A nanobody against the C-terminal helix-turn-helix domain of a Bacillaceae PucR protein

The most distinctive feature of this site is a tyrosine on a target helix, an aromatic ring with a polar hydroxyl in a neighbourhood rich in lysine. The target is the PucR C-terminal helix-turn-helix domain-containing protein from Bacillaceae, and the binder is a nanobody, whose three variable loops (CDR1, CDR2 and CDR3) do most of the touching. Every structure and every ranking described here was computed by a model; nothing was tested in the lab, so whether any of these designs binds is unknown.

Target sequence: MFAEEIERFLNETLAPLQQESDPNNELEHTLYVYIESNKSAAETAAKLHIHINTLYKRLKKIEKLLQMNFNCPEDNLKIQLACHLKKSLDSSLLA

Starting nanobody sequence: QVQLVQSGGGLVQAGGSLRLSCAASVRIEDLFLIGWYRQAPGKQRELVADIDLFGRIPYADSGKGRFTISRDNAKNTVYLQMNRLKPEDTAVYYCHALDEGGDDKDAWGQGTQVTVSS

Modelled complex:
């Protein structure tokens, strides 16, 4: 029951980032690293080996695709929860 | 294209303070980010601080605790307050902005020399 609801939540929240023009899921990976880096743009850009301007362009695209606003506390919480849960599931699967 | 006009800077003794100003040709709340970079002789341009669309302010380690970035939306101006200046802060300081509109080009100010004597 909880596992099924978690999977539904993740699919509904993050699926819009799975674009055919982005076959390596760079947008989803960018979001994951951003949240794990406590929303530090500098740390995120360094970890991804991209310029910080490229990061902000990706984050703008992510907001558009997810129809969310990083300034909105409710949207921010939802995204942080999704990223945390996905990390937990990915760690379980990769172990 | 966003135009950025800088003011402030100059020569100051170590331990002193300066405030840099940068006026934007557009409303700064409409920008993706606005802030400051610097470039010392023989070094690459490095971030000093930005205020981004999400309200976050990343400071470079070298200026953390000494530099404060702020903005005045009514004046379309961003400021960099630099306190307890050291000779290693000597550099050309550049205002930088990324426009949120359909033109994703970076905007740069003309540069302001800051020289900190020992």
């Amino acid at each position: 029951m909880f596992a099924e609801e978690i999977e539904r939540f993740l699919n509904e929240t993050l699926a819009p980032l799975q674009q055919e023009s982005d076959p390596n899921n760079e947008l989803e990976h960018t979001l994951y690293v951003y949240i794990e880096s406590n929303k530090s743009a500098a740390e995120t850009a360094a970890k991804l080996h991209i310029h910080i301007n490229t990061l902000y362009k990706r984050l703008k695209k992510i907001e558009k695709l997810l129809q969310m606003n990083f300034n909105c506390p409710e949207d921010n919480l939802k995204i942080q929860l999704a990223c945390h849960l996905k990390k937990s599931l990915d760690s379980s699967l990769l172990a | 294209q966003v135009q950025l006009v800088q003011s402030g800077g100059g020569l100051v003794q170590a331990g002193g303070s300066l405030r840099l100003s940068c006026a934007a040709s557009v409303r700064i709340e409409d920008l993706f980010l606005i802030g400051w970079y610097r470039q010392a002789p023989g070094k690459q341009r490095e971030l000093v601080a930005d205020i981004d669309l999400f309200g976050r302010i990343p400071y470079a380690d070298s200026g953390k605790g000494r530099f404060t970035i702020s903005r005045d939306n009514a004046k379309n101006t961003v400021y960099l307050q630099m306190n307890r200046l050291k000779p290693e802060d000597t550099a050309v300081y550049y205002c930088h902005a990324l426009d949120e509109g359909g033109d994703d080009k970076d905007a740069w100010g003309q540069g302001t020399q800051v020289t900190v004597s020992s």

Residues are numbered sequentially along each chain, without antibody numbering schemes. The tyrosine is the target's Y56. Around it lie the target's K57, L59, K60 and E63 on helices, with K39, H51, F70 and N71 in nearby loops. In the starting model, the binder's F32 and L33 from CDR1 rested on Y56, and D52 from CDR2 hydrogen-bonded to it. Also in CDR2, F54 sat against the target's L59, E63 and F70, while the side chain of R56 hydrogen-bonded to the backbone of N38 and K39. From CDR3, E100 lay against K60.

The first mutant combined F54R in CDR2 with E100I in CDR3. F54 had been packed against the target's L59, E63 and F70, and E100 against K60. The pair was predicted to be harmful. The model gave no trustworthy placement for either new side chain, so their contacts cannot be read. A likely reason is that the pair put a charge where an aromatic ring had met L59 and F70, and removed an acid from beside a lysine, though the two effects cannot be separated.

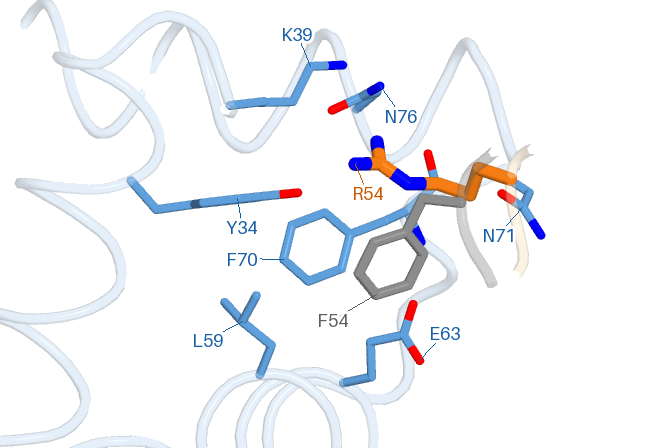
Close-up of F54R laid onto the earlier design's pose, with the old side chain in gray, the new one in orange and target residues including L59, E63 and F70 in blue. Each close-up shows one of several predicted models, with close polar atoms joined by dashes; the discussion ignores those that don't recur across predictions.

The next mutant carried G55V in CDR2 with E100T and D106K in CDR3. G55 had made only slight contact with the target's N71, E100 had packed against K60, and D106 had no lasting contact. This mutant was inferior by the score to the best design so far, still the starting one. Again, none of the new side chains was placed with confidence. Threonine has no charge to offer K60, which may have contributed, but G55V and D106K came along with it and could equally be responsible.

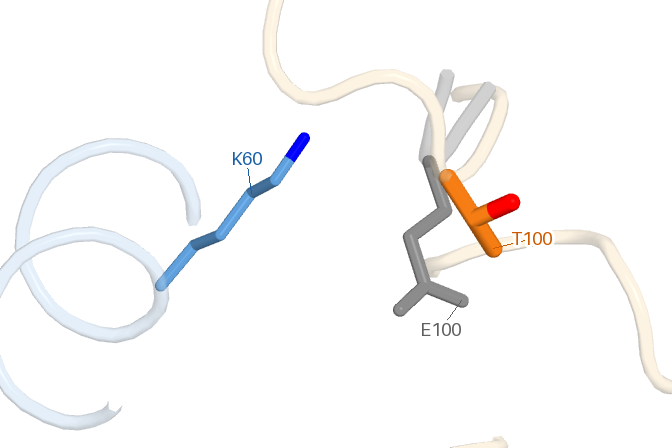
Close-up of E100T laid onto the earlier design's pose, with the target's K60 drawn.

F54Y was then paired with D106E. F54 still lay against the target's L59, E63 and F70, and D106 still touched nothing steadily. The pair was predicted to be tolerated, leaving the ranking essentially unchanged, and the starting design was kept. Y54 held all of the phenylalanine's contacts and added a hydrogen bond to E63, while E106 remained without a steady partner. The extra hydrogen bond brought no visible gain, perhaps because a hydroxyl placed there must also give up some of its contact with water.

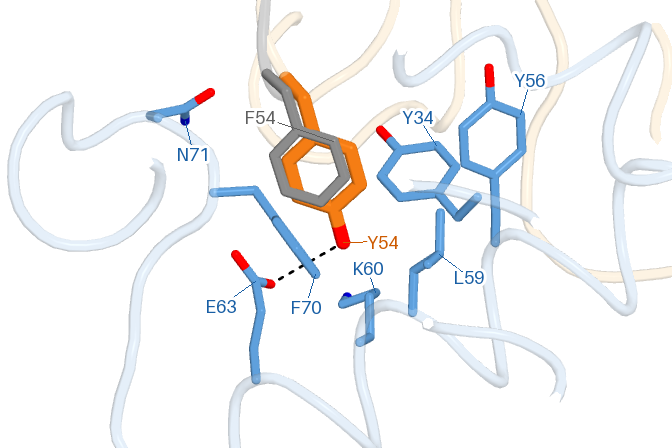
Close-up of F54Y, with target residues including L59, E63 and F70 drawn.

Another mutant joined D52H in CDR2 to D104W in CDR3. D52 had both hydrogen-bonded to and packed on the target's Y56, whereas D104 had no steady contact. Together the mutations were predicted to impair binding. Neither new residue had a pose worth interpreting. The loss of the aspartate that had paired with Y56 is a plausible cause, but the large, apolar tryptophan arrived at the same time, and no mutant separated the two.

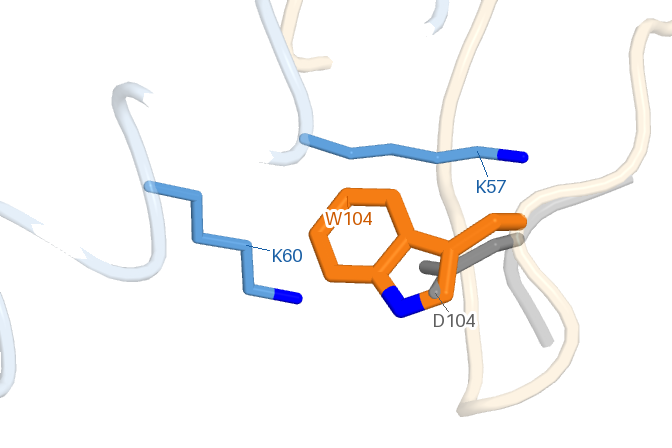
Close-up of D104W laid onto the earlier design's pose, with the target's K57 and K60 drawn.

F54Y returned, this time with L98A in CDR3. F54 had its usual contacts with the target's L59, E63 and F70, and L98 just reached N53. By the score this mutant was inferior, and the starting design remained the best so far. The model was unsure where either new side chain belonged. Since F54Y had been tolerated alongside D106E, suspicion falls on the shortening of L98 to alanine, which leaves less apolar surface, although the combination itself may matter.

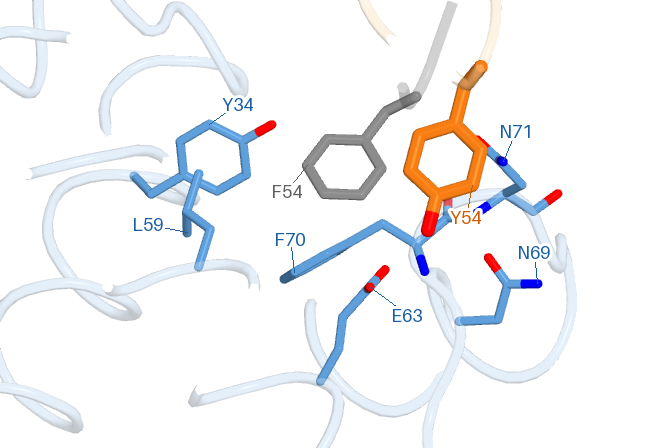
Close-up of F54Y laid onto the earlier design's pose, with target residues including L59, E63 and F70 drawn.

Two CDR3 mutations followed together, G102E and K105T. Neither G102 nor K105 had a steady contact with the target. This mutant was predicted to be helpful and became the best design so far. E102 now made a light contact with the target's K57, while T105 stayed without a steady partner of its own. An acid near a lysine is a favourable pairing of charges, and losing a binder lysine beside a lysine-rich surface may also have helped; the pair does not show which mattered.

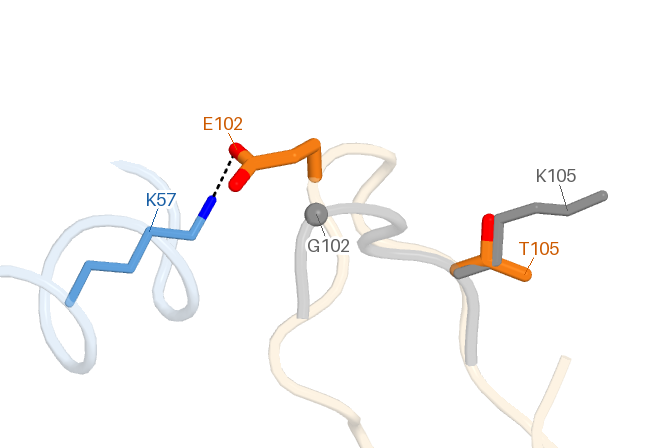
Close-up of G102E and K105T, with the old binder laid onto the new pose and the target's K57 drawn.

From that design, F54Y was combined with E102P. F54 now packed on the target's Y56 as well as on L59, E63 and F70, and E102 brushed K57. The mutant was predicted to be strongly damaging, so E102 and T105 were retained with F54. No reliable contacts could be assigned to Y54 or P102. The proline removed the acid near K57 and would also stiffen the loop, but F54Y was present too, so the blame stays shared.

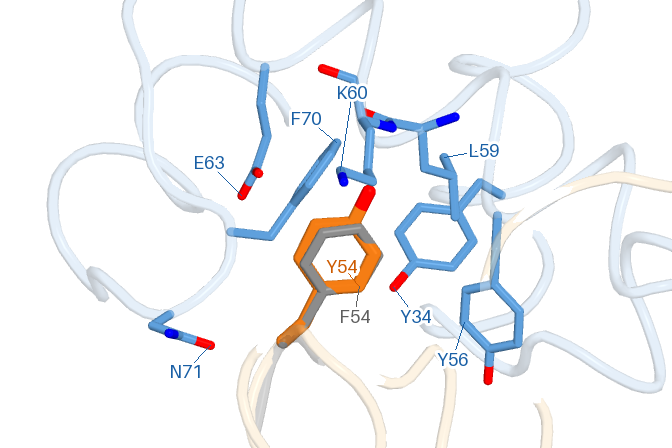
Close-up of F54Y laid onto the earlier design's pose, with target residues including Y56, L59, E63 and F70 drawn.

The next mutant changed CDR1 and CDR3 at once, with L33A, D99F and E100D. L33 had packed on the target's Y56, D99 had only grazed N53, and E100 had formed a salt bridge with K60. The trio was predicted to be advantageous and was carried forward. A33 kept only a light touch on Y56, and D100 traded the salt bridge for faint contacts with K57 and K60. F99 gained a hydrogen bond from its backbone to N53, while L98 lost its packing on that same residue. The contacts point both ways, so the gain cannot be pinned on any one of the mutations.

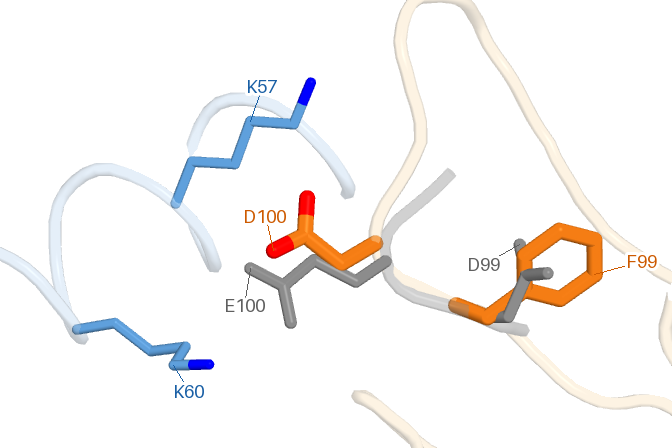
Close-up of E100D and D99F, with the target's K57 and K60 drawn.

L98F was then tried alone. In the best design so far, L98 packed on the target's I52. Enlarging it was predicted to impair binding, and the leucine stayed. F98 kept the contact with I52 and added one with N53, so the contacts alone do not explain the loss. Perhaps the bulkier ring fits less comfortably there, but that remains a guess.

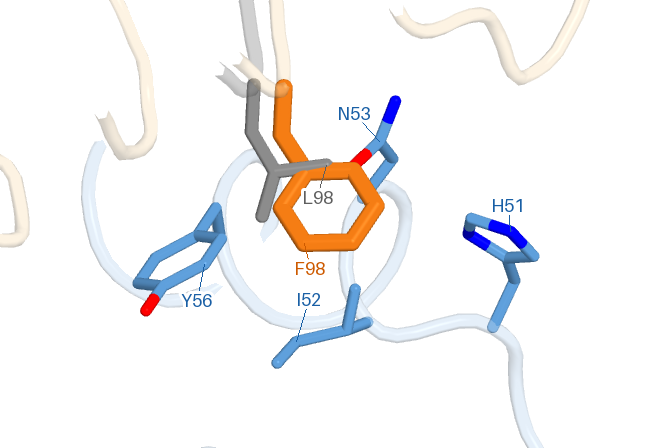
Close-up of L98F, with the target's H51, I52, N53 and Y56 drawn.

R56V, in CDR2, was also tested by itself. The side chain of R56 had hydrogen-bonded to the backbone of the target's N38 and K39 and packed on K39, with its positive charge close to that lysine's. The mutation was superior by the score, and V56 entered the best design so far. It made only light contact with Y34 and K39, so the gain came despite the loss of hydrogen bonds. Relief from two like charges lying close together is the likely reason.

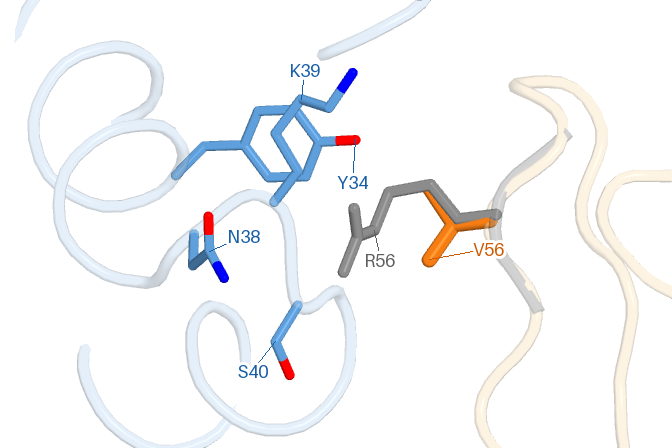
Close-up of R56V, with the target's Y34, N38, K39 and S40 drawn.

A further mutant paired F32L in CDR1 with F54R in CDR2. F32 had spread over the target's N53, Y56, K57 and K60, and F54 over Y56, L59, E63 and F70. The outcome was predicted to be severely harmful, and both phenylalanines were kept. Neither replacement settled into a dependable pose. The pair gave up two aromatic rings at once and brought in a positive charge near K60, which may account for the drop, although F32L was never examined separately.

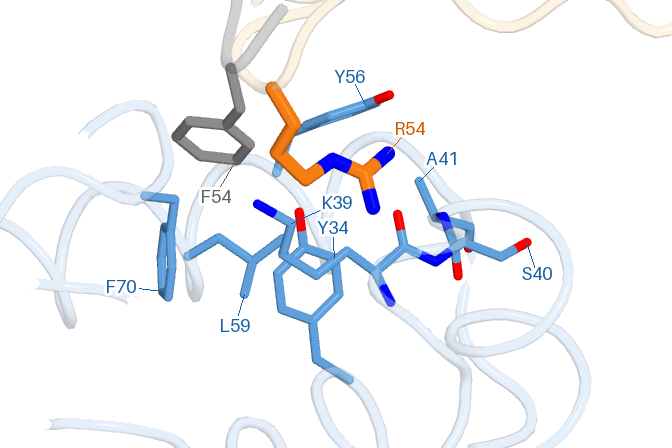
Close-up of F54R laid onto the earlier design's pose, with target residues including Y56, L59 and F70 drawn.

F54Y was next made with no companion. F54 was still packed on the target's Y56, L59, E63 and F70. On this background, the single mutation was predicted to be very damaging, and F54 was retained. The model offered no firm contacts for Y54. The same change had been harmless beside D106E in the starting design, so its effect evidently depends on the rest of the binder. An added hydroxyl among largely apolar contacts could be costly, but the contacts do not show why the cost grew.

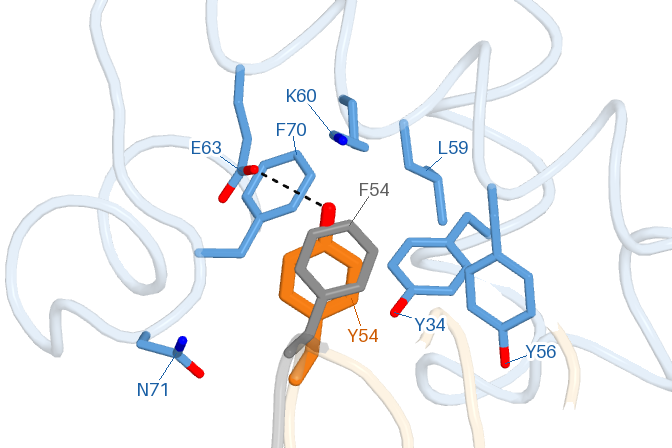
Close-up of F54Y, with target residues including Y56, L59, E63 and F70 drawn.

L98N was likewise a single mutation. L98 packed on the target's I52, as before. Asparagine was far inferior by the score, and the best design so far did not change. N98 had no confidently modelled contacts. Here the inference is simple: a polar side chain is a poor match for the apolar I52.

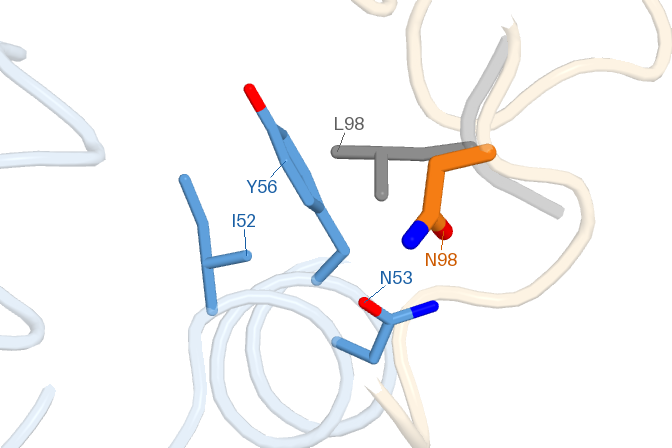
Close-up of L98N laid onto the earlier design's pose, with the target's I52, N53 and Y56 drawn.

L53F in CDR2 was then joined with F99D in CDR3. L53 had packed on the target's Y56 and K60, and the backbone of F99 had hydrogen-bonded to N53. This mutant was predicted to impair binding badly, so L53 and F99 stayed. Neither new residue could be placed reliably. F53 may have been too bulky for its position, but the return of aspartate at position 99 could matter as much, and the contacts do not settle it.

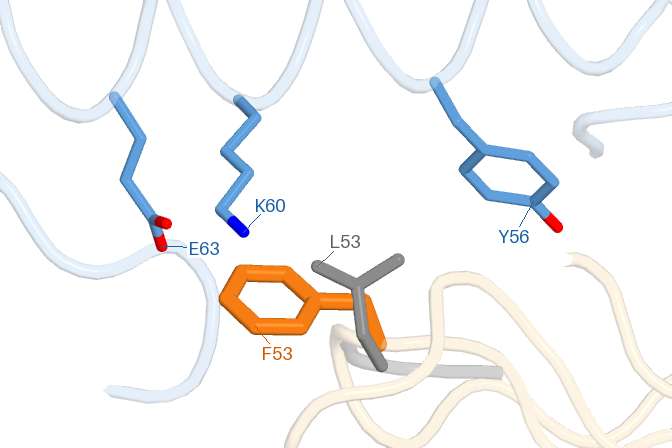
Close-up of L53F, with the target's Y56, K60 and E63 drawn.

The following mutant carried two CDR2 mutations, L53I and P58R. L53 packed on the target's Y56 and K60, and P58 had no steady contact. The pair was predicted to improve binding and was adopted as the best design so far. I53 held on to both Y56 and K60, and R58 lightly touched A42. Nearby, F54 gained packing on K60, while the backbone of T105 lost a hydrogen bond to N53. Isoleucine preserved the apolar character of position 53, but the share owed to P58R is unknown.

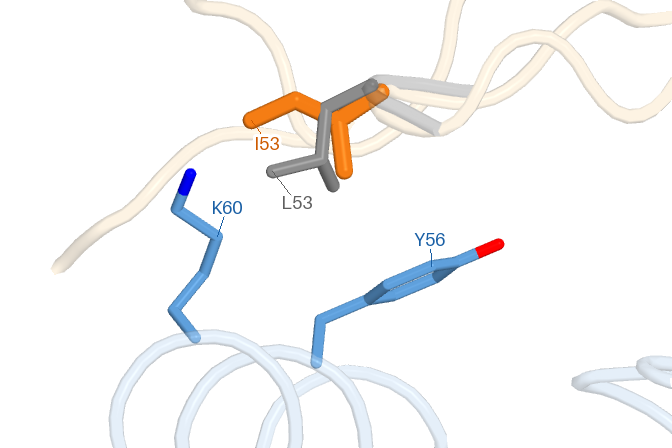
Close-up of L53I, with the target's Y56 and K60 drawn.

The last mutant combined I53K in CDR2 with D100N in CDR3. I53 packed on the target's Y56 and K60, and D100 lightly touched K57. The result was predicted to be heavily damaging, and neither mutation was kept. Both new side chains lacked a believable pose. One mutation added a positive charge near K60 and the other removed a negative one near K57, so an unfavourable charge balance is a reasonable explanation for the pair.

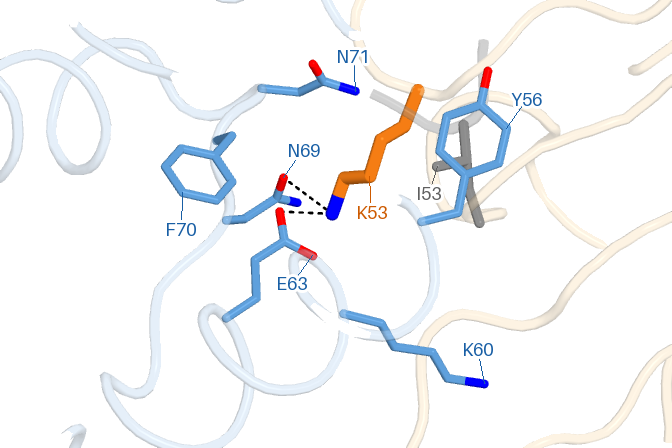
Close-up of I53K, with target residues including Y56, K60, E63 and F70 drawn.

The best design overall was therefore the one with L53I and P58R added to the earlier gains. Relative to the start it carried L33A, L53I, R56V, P58R, D99F, E100D, G102E and K105T. It ranked far better than the starting design, though the model was only moderately confident in its interface.

Final nanobody sequence: QVQLVQSGGGLVQAGGSLRLSCAASVRIEDLFAIGWYRQAPGKQRELVADIDIFGVIRYADSGKGRFTISRDNAKNTVYLQMNRLKPEDTAVYYCHALFDGEDDTDAWGQGTQVTVSS

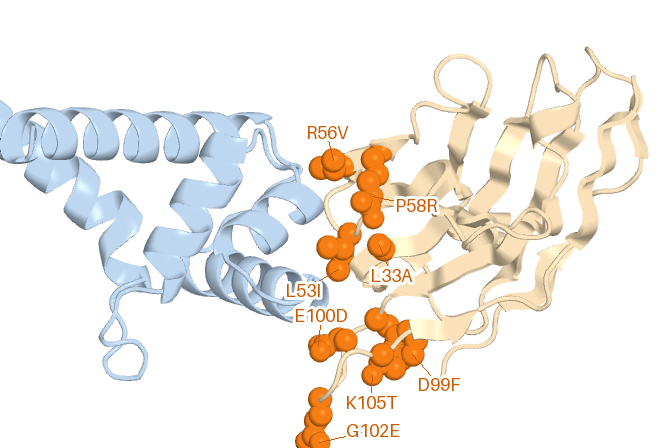
The whole final complex, with the target in pale blue, the binder in pale orange and the side chains that differ from the start shown as orange spheres.

Taken together, the predictions favor a binder that surrounds the target's Y56 with apolar and aromatic side chains and keeps an acid within reach of its hydroxyl. In the final model F32, I53, F54 and L98 all packed on Y56, and D52 hydrogen-bonded to it. Position 54 favored phenylalanine, which also covered L59, K60, E63 and F70. Arginine there appeared only in losing pairs, and tyrosine went from tolerated to very damaging as the design changed. Position 98 favored leucine: phenylalanine and asparagine each lost on their own, and alanine lost in company. Position 53 seemed to want a medium-sized apolar residue, with isoleucine in a winning pair and phenylalanine and lysine in losing ones.

Charge is the second theme. Near the target's K57 and K60, acids at positions 100 and 102 appeared in the favored designs, and mutants that removed them ranked lower, though always alongside other mutations. Near K39, the clearest single result favored exchanging arginine for valine, even at the cost of hydrogen bonds. The backbones of F99 and G101 also hydrogen-bonded to N53 and K57 in the final model, so the shape of CDR3 probably matters as well as its side chains. What the predictions advise against is added positive charge facing the lysines, polar groups set against I52, and the assumption that a change tolerated in one design will be tolerated in the next.